Q: A lone tyrosine sits among the greasy and acidic side chains of a mostly helical site on the target, a ribbon-helix-helix CopG domain-containing protein.

The target's sequence is: MKMQSIMSIRLSPEDIKMINEIATREKIDKSTAVRELVEMGKVYFAISKYKEGKISIGKAAEIADLPLSEIMDLFADLGIRSNLTMEDYLAGAKVAEEILK

The starting nanobody is: QVQLVESGGGLVQTGGSLRLSCAASGRITISDVIGWFRQAPGKEREFVSSINVSFGFTFYANSVKGRFTISRDNAKNTVYLQMNSLKAEDTAVYYCAAFEILRRDGSRPRRQKYWGQGTQVTVSS

Modelled complex:
Amino acid sequence: MKMQSIMSIRLSPEDIKMINEIATREKIDKSTAVRELVEMGKVYFAISKYKEGKISIGKAAEIADLPLSEIMDLFADLGIRSNLTMEDYLAGAKVAEEILK
Amino acid sequence: QVQLVESGGGLVQTGGSLRLSCAASGRITISDVIGWFRQAPGKEREFVSSINVSFGFTFYANSVKGRFTISRDNAKNTVYLQMNSLKAEDTAVYYCAAFEILRRDGSRPRRQKYWGQGTQVTVSS
């Protein structure tokens, strides 16, 4: 079941302008543009924390709301060598074990 | 479909600078990234830098951080790679690529990366 909630937030005029421009360019409504920005934000946040060494690849997948395989493919595309190092691979396996508990 | 044309390569001395351009045609979505990859003779192609063309988020390989800057000009649909403090190990064919950061639907829409033809950068000592 998909649960949706309402949140109120104040945005700068510059943020509103960007949301409007995205909505116009992509031919989508403003709410959809904001949701897509949030999804992109989760991905970039996870990448940033992973590159800083602050989270495992499994935690990065959780934050990005992506399957582990998809975040590994994305990291490969971005030149983040997570799927090529033993340490990164083993960290992902450990998180998968905890999820399965 | 996205088509990519690189330019700006050439021969430069160690410590010098070059600016590469990647002109893109076709529709770019908010999830799309344009990036630079390079391949030296006998080596695998490696990531250099990328920019999300809609939001301006950037990434850099550790080997180029602080020396290379990626930017975009949305009016011209062009991405630039400013390469400063060039070293011999920066010698390679530089490729522009376009790819998707995040798929929009629940299917397996892993889109192909689109590649340009490449431009040679040679750094002599």

How should I read the changes to this binder?

A: Every structure and every effect on binding here is a computed prediction, not a measurement. Numbering runs sequentially along each chain, without an antibody scheme.

Q: Step 1 is R27E/F55L/F57I/R103N. Binder Arg27 and Arg103 pair with the target's Glu26 and Glu70, Phe55 rests on its Ile22, Leu37 and Met40, and Phe57 on its Tyr44. Gain, loss, or no real change?

A: A predicted loss, with no reliable pose. Removing positive charges from an acidic site may hurt, but no substitution can be singled out.

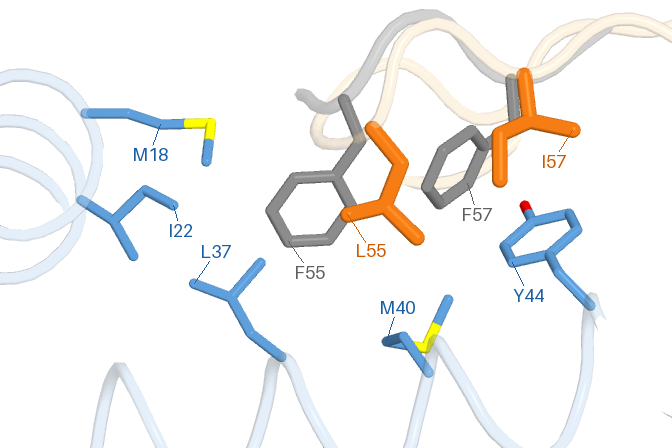
F55L/F57I, overlaid on the earlier pose near target Ile22, Leu37, Met40 and Tyr44, with old side chains gray, new ones orange and target residues blue. Here and below, any dashes link polar atoms that lie close in one sampled model; some don't hold up in repeat predictions, and the text doesn't count them.

Q: Step 2 is S31L/F57L/R108Y/R110Q. Binder Ser31 grazes target Met40, Phe57 meets target Tyr44, Arg108 has no lasting partner, and Arg110 bridges target Asp73 and Asp77. How well does this bind?

A: Much less well, by prediction. Its placement is uncertain, though the lost charges are plausible suspects.

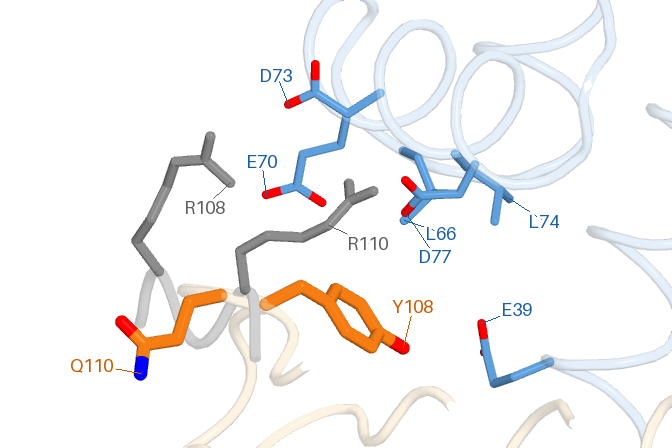
R110Q/R108Y, overlaid on the earlier pose near target Glu70, Asp73 and Asp77.

Q: Step 3 changes that aspartate-bridging arginine alone, with R110D. Beneficial, detrimental, or neutral?

A: Detrimental in the prediction, and no dependable pose emerges. A carboxylate facing the target's aspartates probably turns attraction into repulsion.

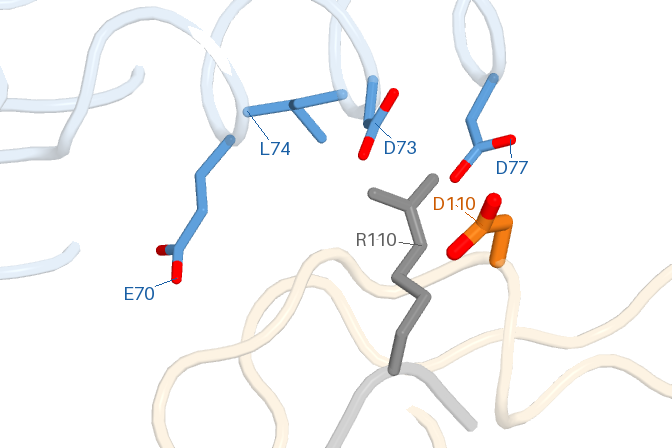
R110D, overlaid on the earlier pose near target Asp73 and Asp77.

Q: Step 4 is S54A/F57I/F99I/R104N. Binder Ser54 hydrogen-bonds to target Arg25, and Arg104 bridges target Glu26 and Glu36. Phe57 lies against the target's Tyr44, and Phe99 against its Asp77 and Leu78. Is the grip weaker or stronger?

A: The modelled grip is far weaker, and the pose is unresolved. Polar partners and aromatic rings go together, so the cause is unclear.

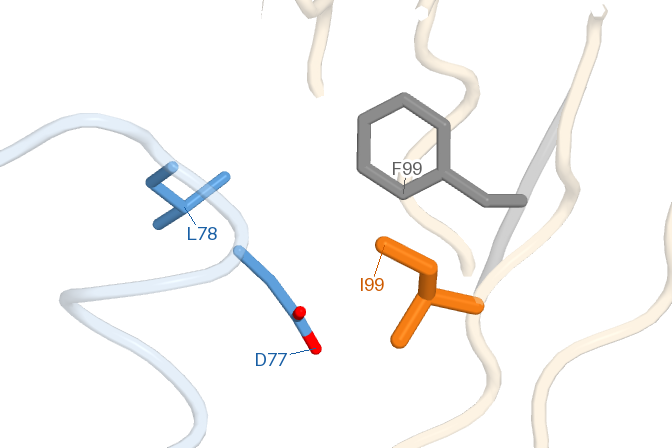
F99I beside target Asp77 and Leu78.

Q: Step 5 is R27A/F55Y/F57H/R103N, again replacing the arginines at target Glu26 and Glu70 and the rings at target Met40 and Tyr44. Gain or loss?

A: A large predicted loss, without a trustworthy pose. More polar rings may suit the greasy patch poorly, but the missing charges could also explain it. The starting design remains the running best.

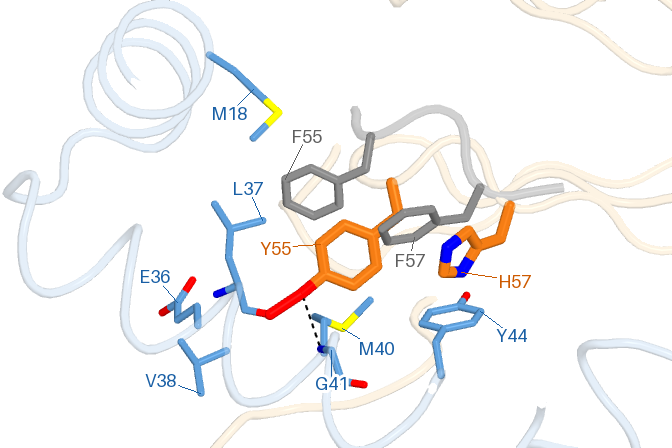
F55Y/F57H near target Leu37, Met40 and Tyr44.

Q: Step 6 is I101L, in CDR3, where the isoleucine nestles against target Met40, Val43 and Leu74. How well does it bind now?

A: Probably better, the prediction says, making this the running best. Leu101 keeps those partners and adds target Tyr44, while binder Arg27 settles against target Glu26 and Val33 against target Leu78. Leucine branches farther from the backbone, which may fit this pocket better.

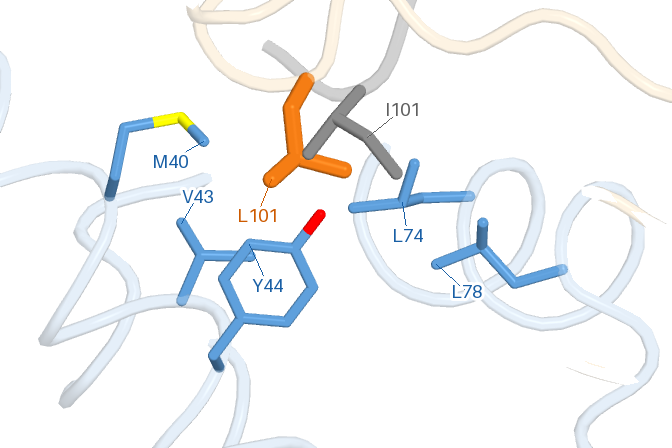
I101L among target Met40, Val43, Tyr44 and Leu74.

Q: Step 7 is R27H/S31N/F57P/G106T. Binder Arg27 now leans on target Glu26 and hydrogen-bonds to its backbone. Ser31 brushes target Met40, Phe57 touches target Tyr44, and Gly106 has no regular partner. Which label fits?

A: Beneficial, as computed, and all four carry forward. Asn31 sits against target Met40, Pro57 still meets target Tyr44, and binder Phe55 joins it there. His27 and Thr106 hold no stable contact, Val33 loosens from target Leu78, and binder Lys65 nears the like-charged target Lys51. Credit cannot be divided, but Arg27 and Phe57 are evidently replaceable.

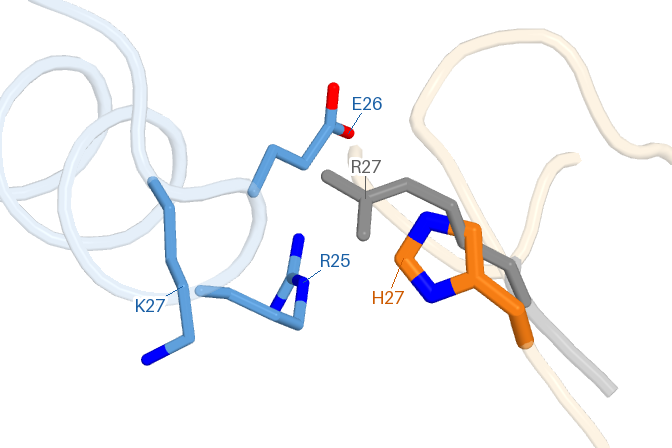
R27H near target Arg25, Glu26 and Lys27.

Q: Step 8 is T29P, in CDR1, where the threonine rests on target Glu26. Does the grip weaken or strengthen?

A: It is predicted to strengthen, giving a new running best. Pro29 only skims Glu26, but binder His27 now hydrogen-bonds to that glutamate and lies against target Arg25. Binder Arg110 also gains a salt bridge to target Asp73. Proline may stiffen the loop in a useful shape.

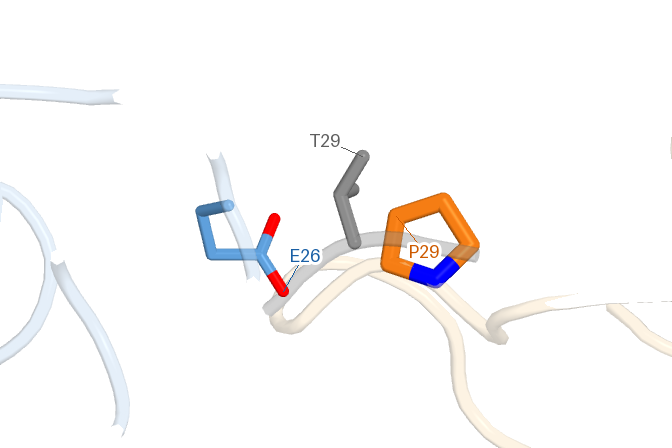
T29P beside target Glu26.

Q: Step 9 is L101W, replacing the leucine among target Met40, Val43, Tyr44 and Leu74. Gain, loss, or no real change?

A: A large computed loss. Tryptophan additionally reaches target Ile47 and Leu78, but binder Phe59 loses target Lys51, Phe99 loses target Leu78, and Arg111 loses its hydrogen bond to target Asp73. The bulky ring likely pushes its neighbours off the surface.

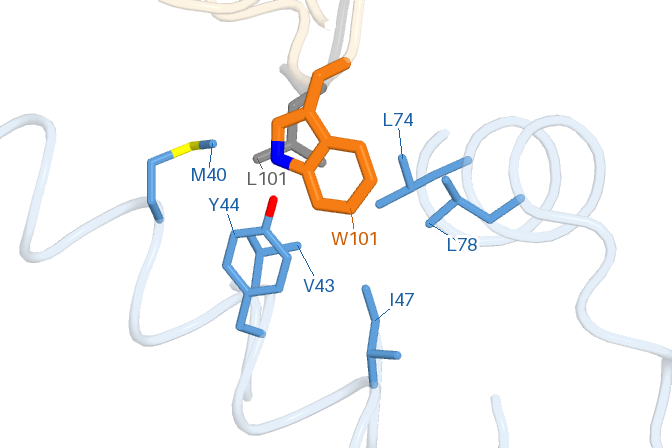
L101W among target Met40, Val43, Tyr44, Ile47, Leu74 and Leu78.

Q: Step 10 is L101I, restoring isoleucine to that same pocket. How well does it bind?

A: Less well, in the prediction. Isoleucine touches the same residues, though binder Arg110 loses its bridge to target Asp73. The pocket contacts don't explain the difference, but both directions of this swap favor leucine, suggesting that shape matters.

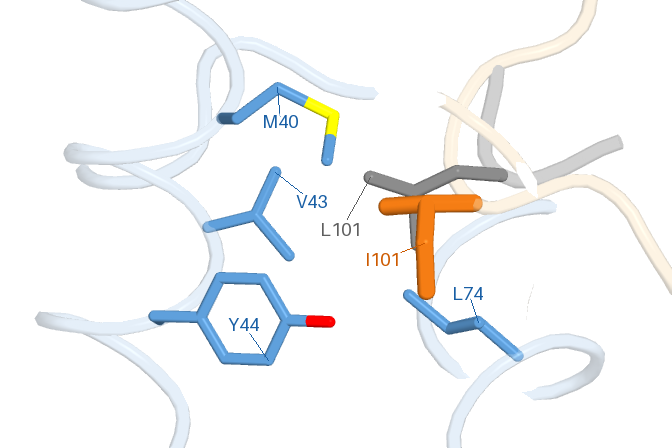
L101I among target Met40, Val43, Tyr44 and Leu74.

Q: Step 11 is I28A/N31I/L102R/R103G. Binder Ile28 and Asn31 lightly touch target Glu26 and Met40, respectively. Leu102 lies against target Glu39 and Leu66, and Arg103 pairs with target Glu70. Beneficial, detrimental, or neutral?

A: Strongly detrimental, as modelled. Arg102 adds a bridge to target Glu39 and binder Arg111 picks up target Glu70, but Ala28, Ile31 and Gly103 make no lasting contact. Binder His27 and Ile30 also lose their hydrogen bonds to target Glu26. The new charge pairs apparently cannot offset a loosened CDR1 and a possibly floppier CDR3.

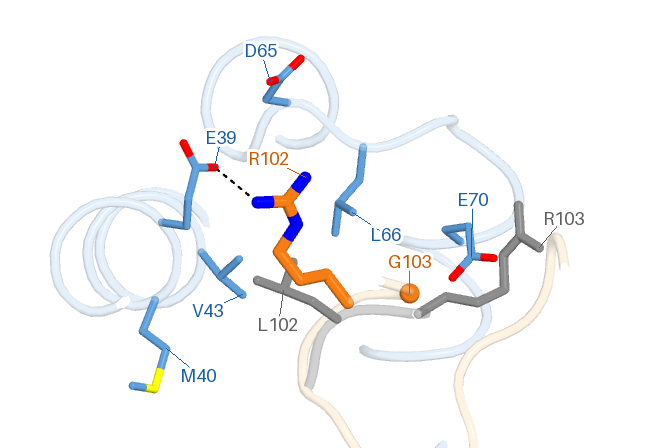
L102R/R103G near target Glu39, Leu66 and Glu70.

Q: Step 12 is R111I. This binder arginine bridges target Asp73 and Asp77, hydrogen-bonds to the Asp73 backbone and leans on target Leu74. Weaker grip or stronger?

A: Far weaker by prediction, with no credible pose. Isoleucine offers neither charge nor side-chain hydrogen bonds, so it probably removes a major anchor.

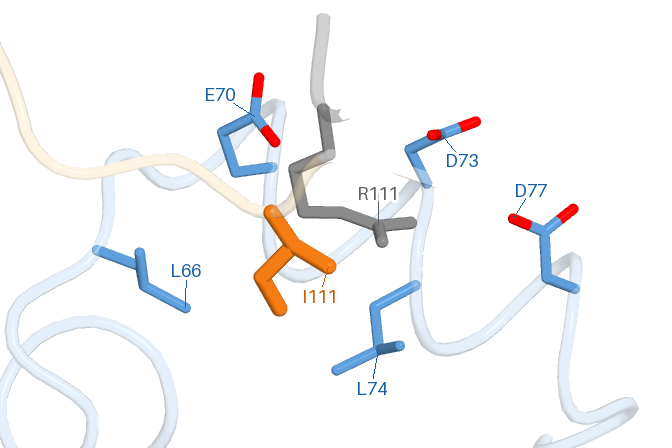
R111I near target Asp73, Leu74 and Asp77.

Q: Step 13 is I30H/N52I/F59L/R111K. Binder Ile30 touches target Ile22, Glu26, Leu37 and Met40, and Asn52 hydrogen-bonds to target Tyr44. Phe59 spans target Tyr44, Ile47, Lys51 and Leu78, and Arg111 holds the target's aspartates. Gain or loss?

A: A large predicted loss. His30 gives up target Leu37 and Met40 while hydrogen-bonding to target Glu36. Ile52 merely rests on target Tyr44, Leu59 misses target Lys51, and Lys111 finds no steady partner. Charge alone may not replace arginine's broad, hydrogen-bonding tip, though the other substitutions could contribute.

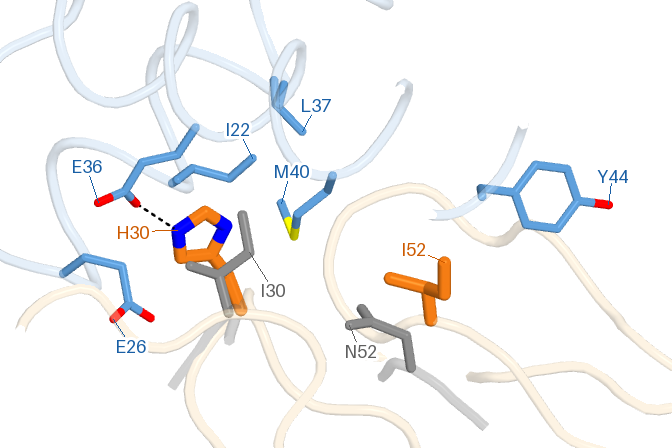
I30H/N52I near target Ile22, Glu26, Glu36, Leu37, Met40 and Tyr44.

Q: Step 14 is R110Y, at the arginine paired with target Asp73. How well does this version bind?

A: It is expected to bind much less well. Tyr110 finds no lasting contact and the pose shifts, with binder Phe55 leaving target Leu37 and Phe59 leaving target Lys51. As with R110D, losing the positive charge seems to unsettle the wider interface.

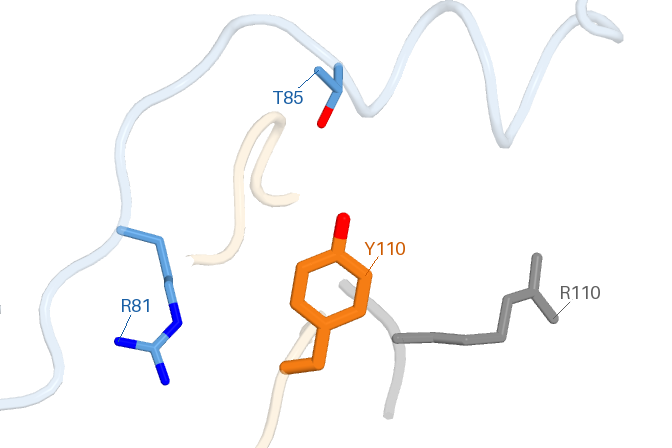
R110Y, with the old binder overlaid on the new pose, near target Arg81 and Thr85.

Q: Step 15 is V33F/N52T/P57S/R110N. Binder Val33 grazes target Tyr44 and Leu78, Asn52 hydrogen-bonds to that tyrosine, Pro57 rests on it, and Arg110 pairs with target Asp73. Which label applies?

A: Detrimental, by prediction. Phe33 reaches target Asp77 and Leu78, and Thr52 touches target Tyr44, whose hydrogen bond passes to binder Ser54. Ser57 and Asn110 disengage, and binder Phe55 loses target Met40. Binder Lys113 takes up target Asp73, perhaps only partly compensating.

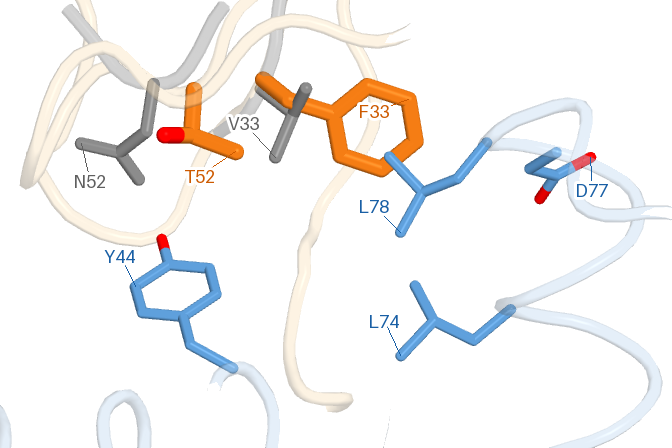
V33F/N52T near target Tyr44, Asp77 and Leu78.

Q: Step 16 is K113T, where the binder's lysine lies against target Asp77 and forms a salt bridge with it. Does the grip weaken or strengthen?

A: The predicted grip weakens. Thr113 makes no stable contact, and binder Arg110 and Arg111 both lose contacts with target Asp73. These basic residues seem to support one another.

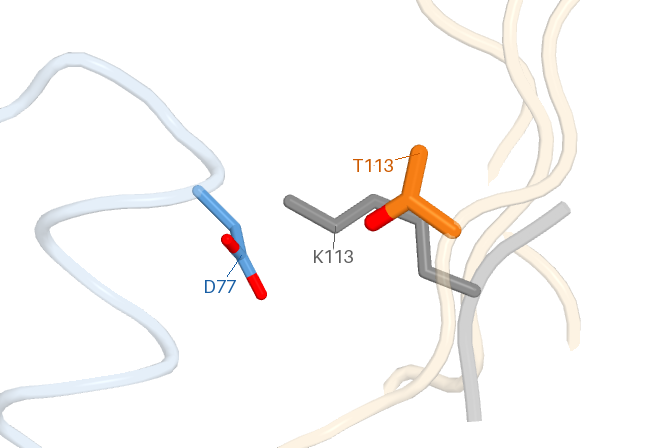
K113T beside target Asp77.

Q: Which design is best overall?

A: The one from step 8, carrying R27H/T29P/S31N/F57P/I101L/G106T. It is predicted to bind far better than the start, with a confidently modelled interface.

Its sequence is: QVQLVESGGGLVQTGGSLRLSCAASGHIPINDVIGWFRQAPGKEREFVSSINVSFGPTFYANSVKGRFTISRDNAKNTVYLQMNSLKAEDTAVYYCAAFELLRRDTSRPRRQKYWGQGTQVTVSS

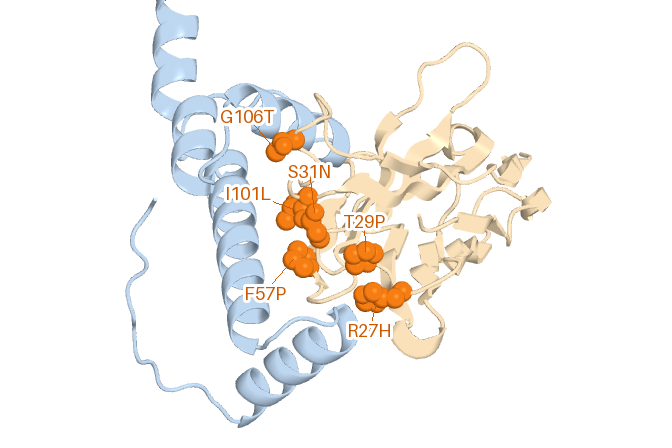
The whole final complex, with the target pale blue, the binder pale orange and side chains that differ from the start as orange spheres.

Q: What does this target want from a binder?

A: The predictions favor a snug hydrophobic centre bordered by positive charge. Binder position 101 prefers leucine to isoleucine or tryptophan against target Met40, Val43, Tyr44 and Leu74. Binder Ile30, Phe55, Phe59, Phe99 and Leu102 extend that packing, while Asn52 and Ser54 hydrogen-bond to target Tyr44 and Arg25, although none of these is tested alone. Proline at binder position 29 appears to help His27 engage target Glu26.

The clearest preference is for binder Arg110, Arg111 and Lys113 facing target Asp73 and Asp77. Binder Arg103 and Arg104 add pairings with target Glu70, Glu36 and Glu39, with less direct evidence. The predictions argue against neutralizing or reversing these charges, or overfilling the central pocket for the sake of extra contacts.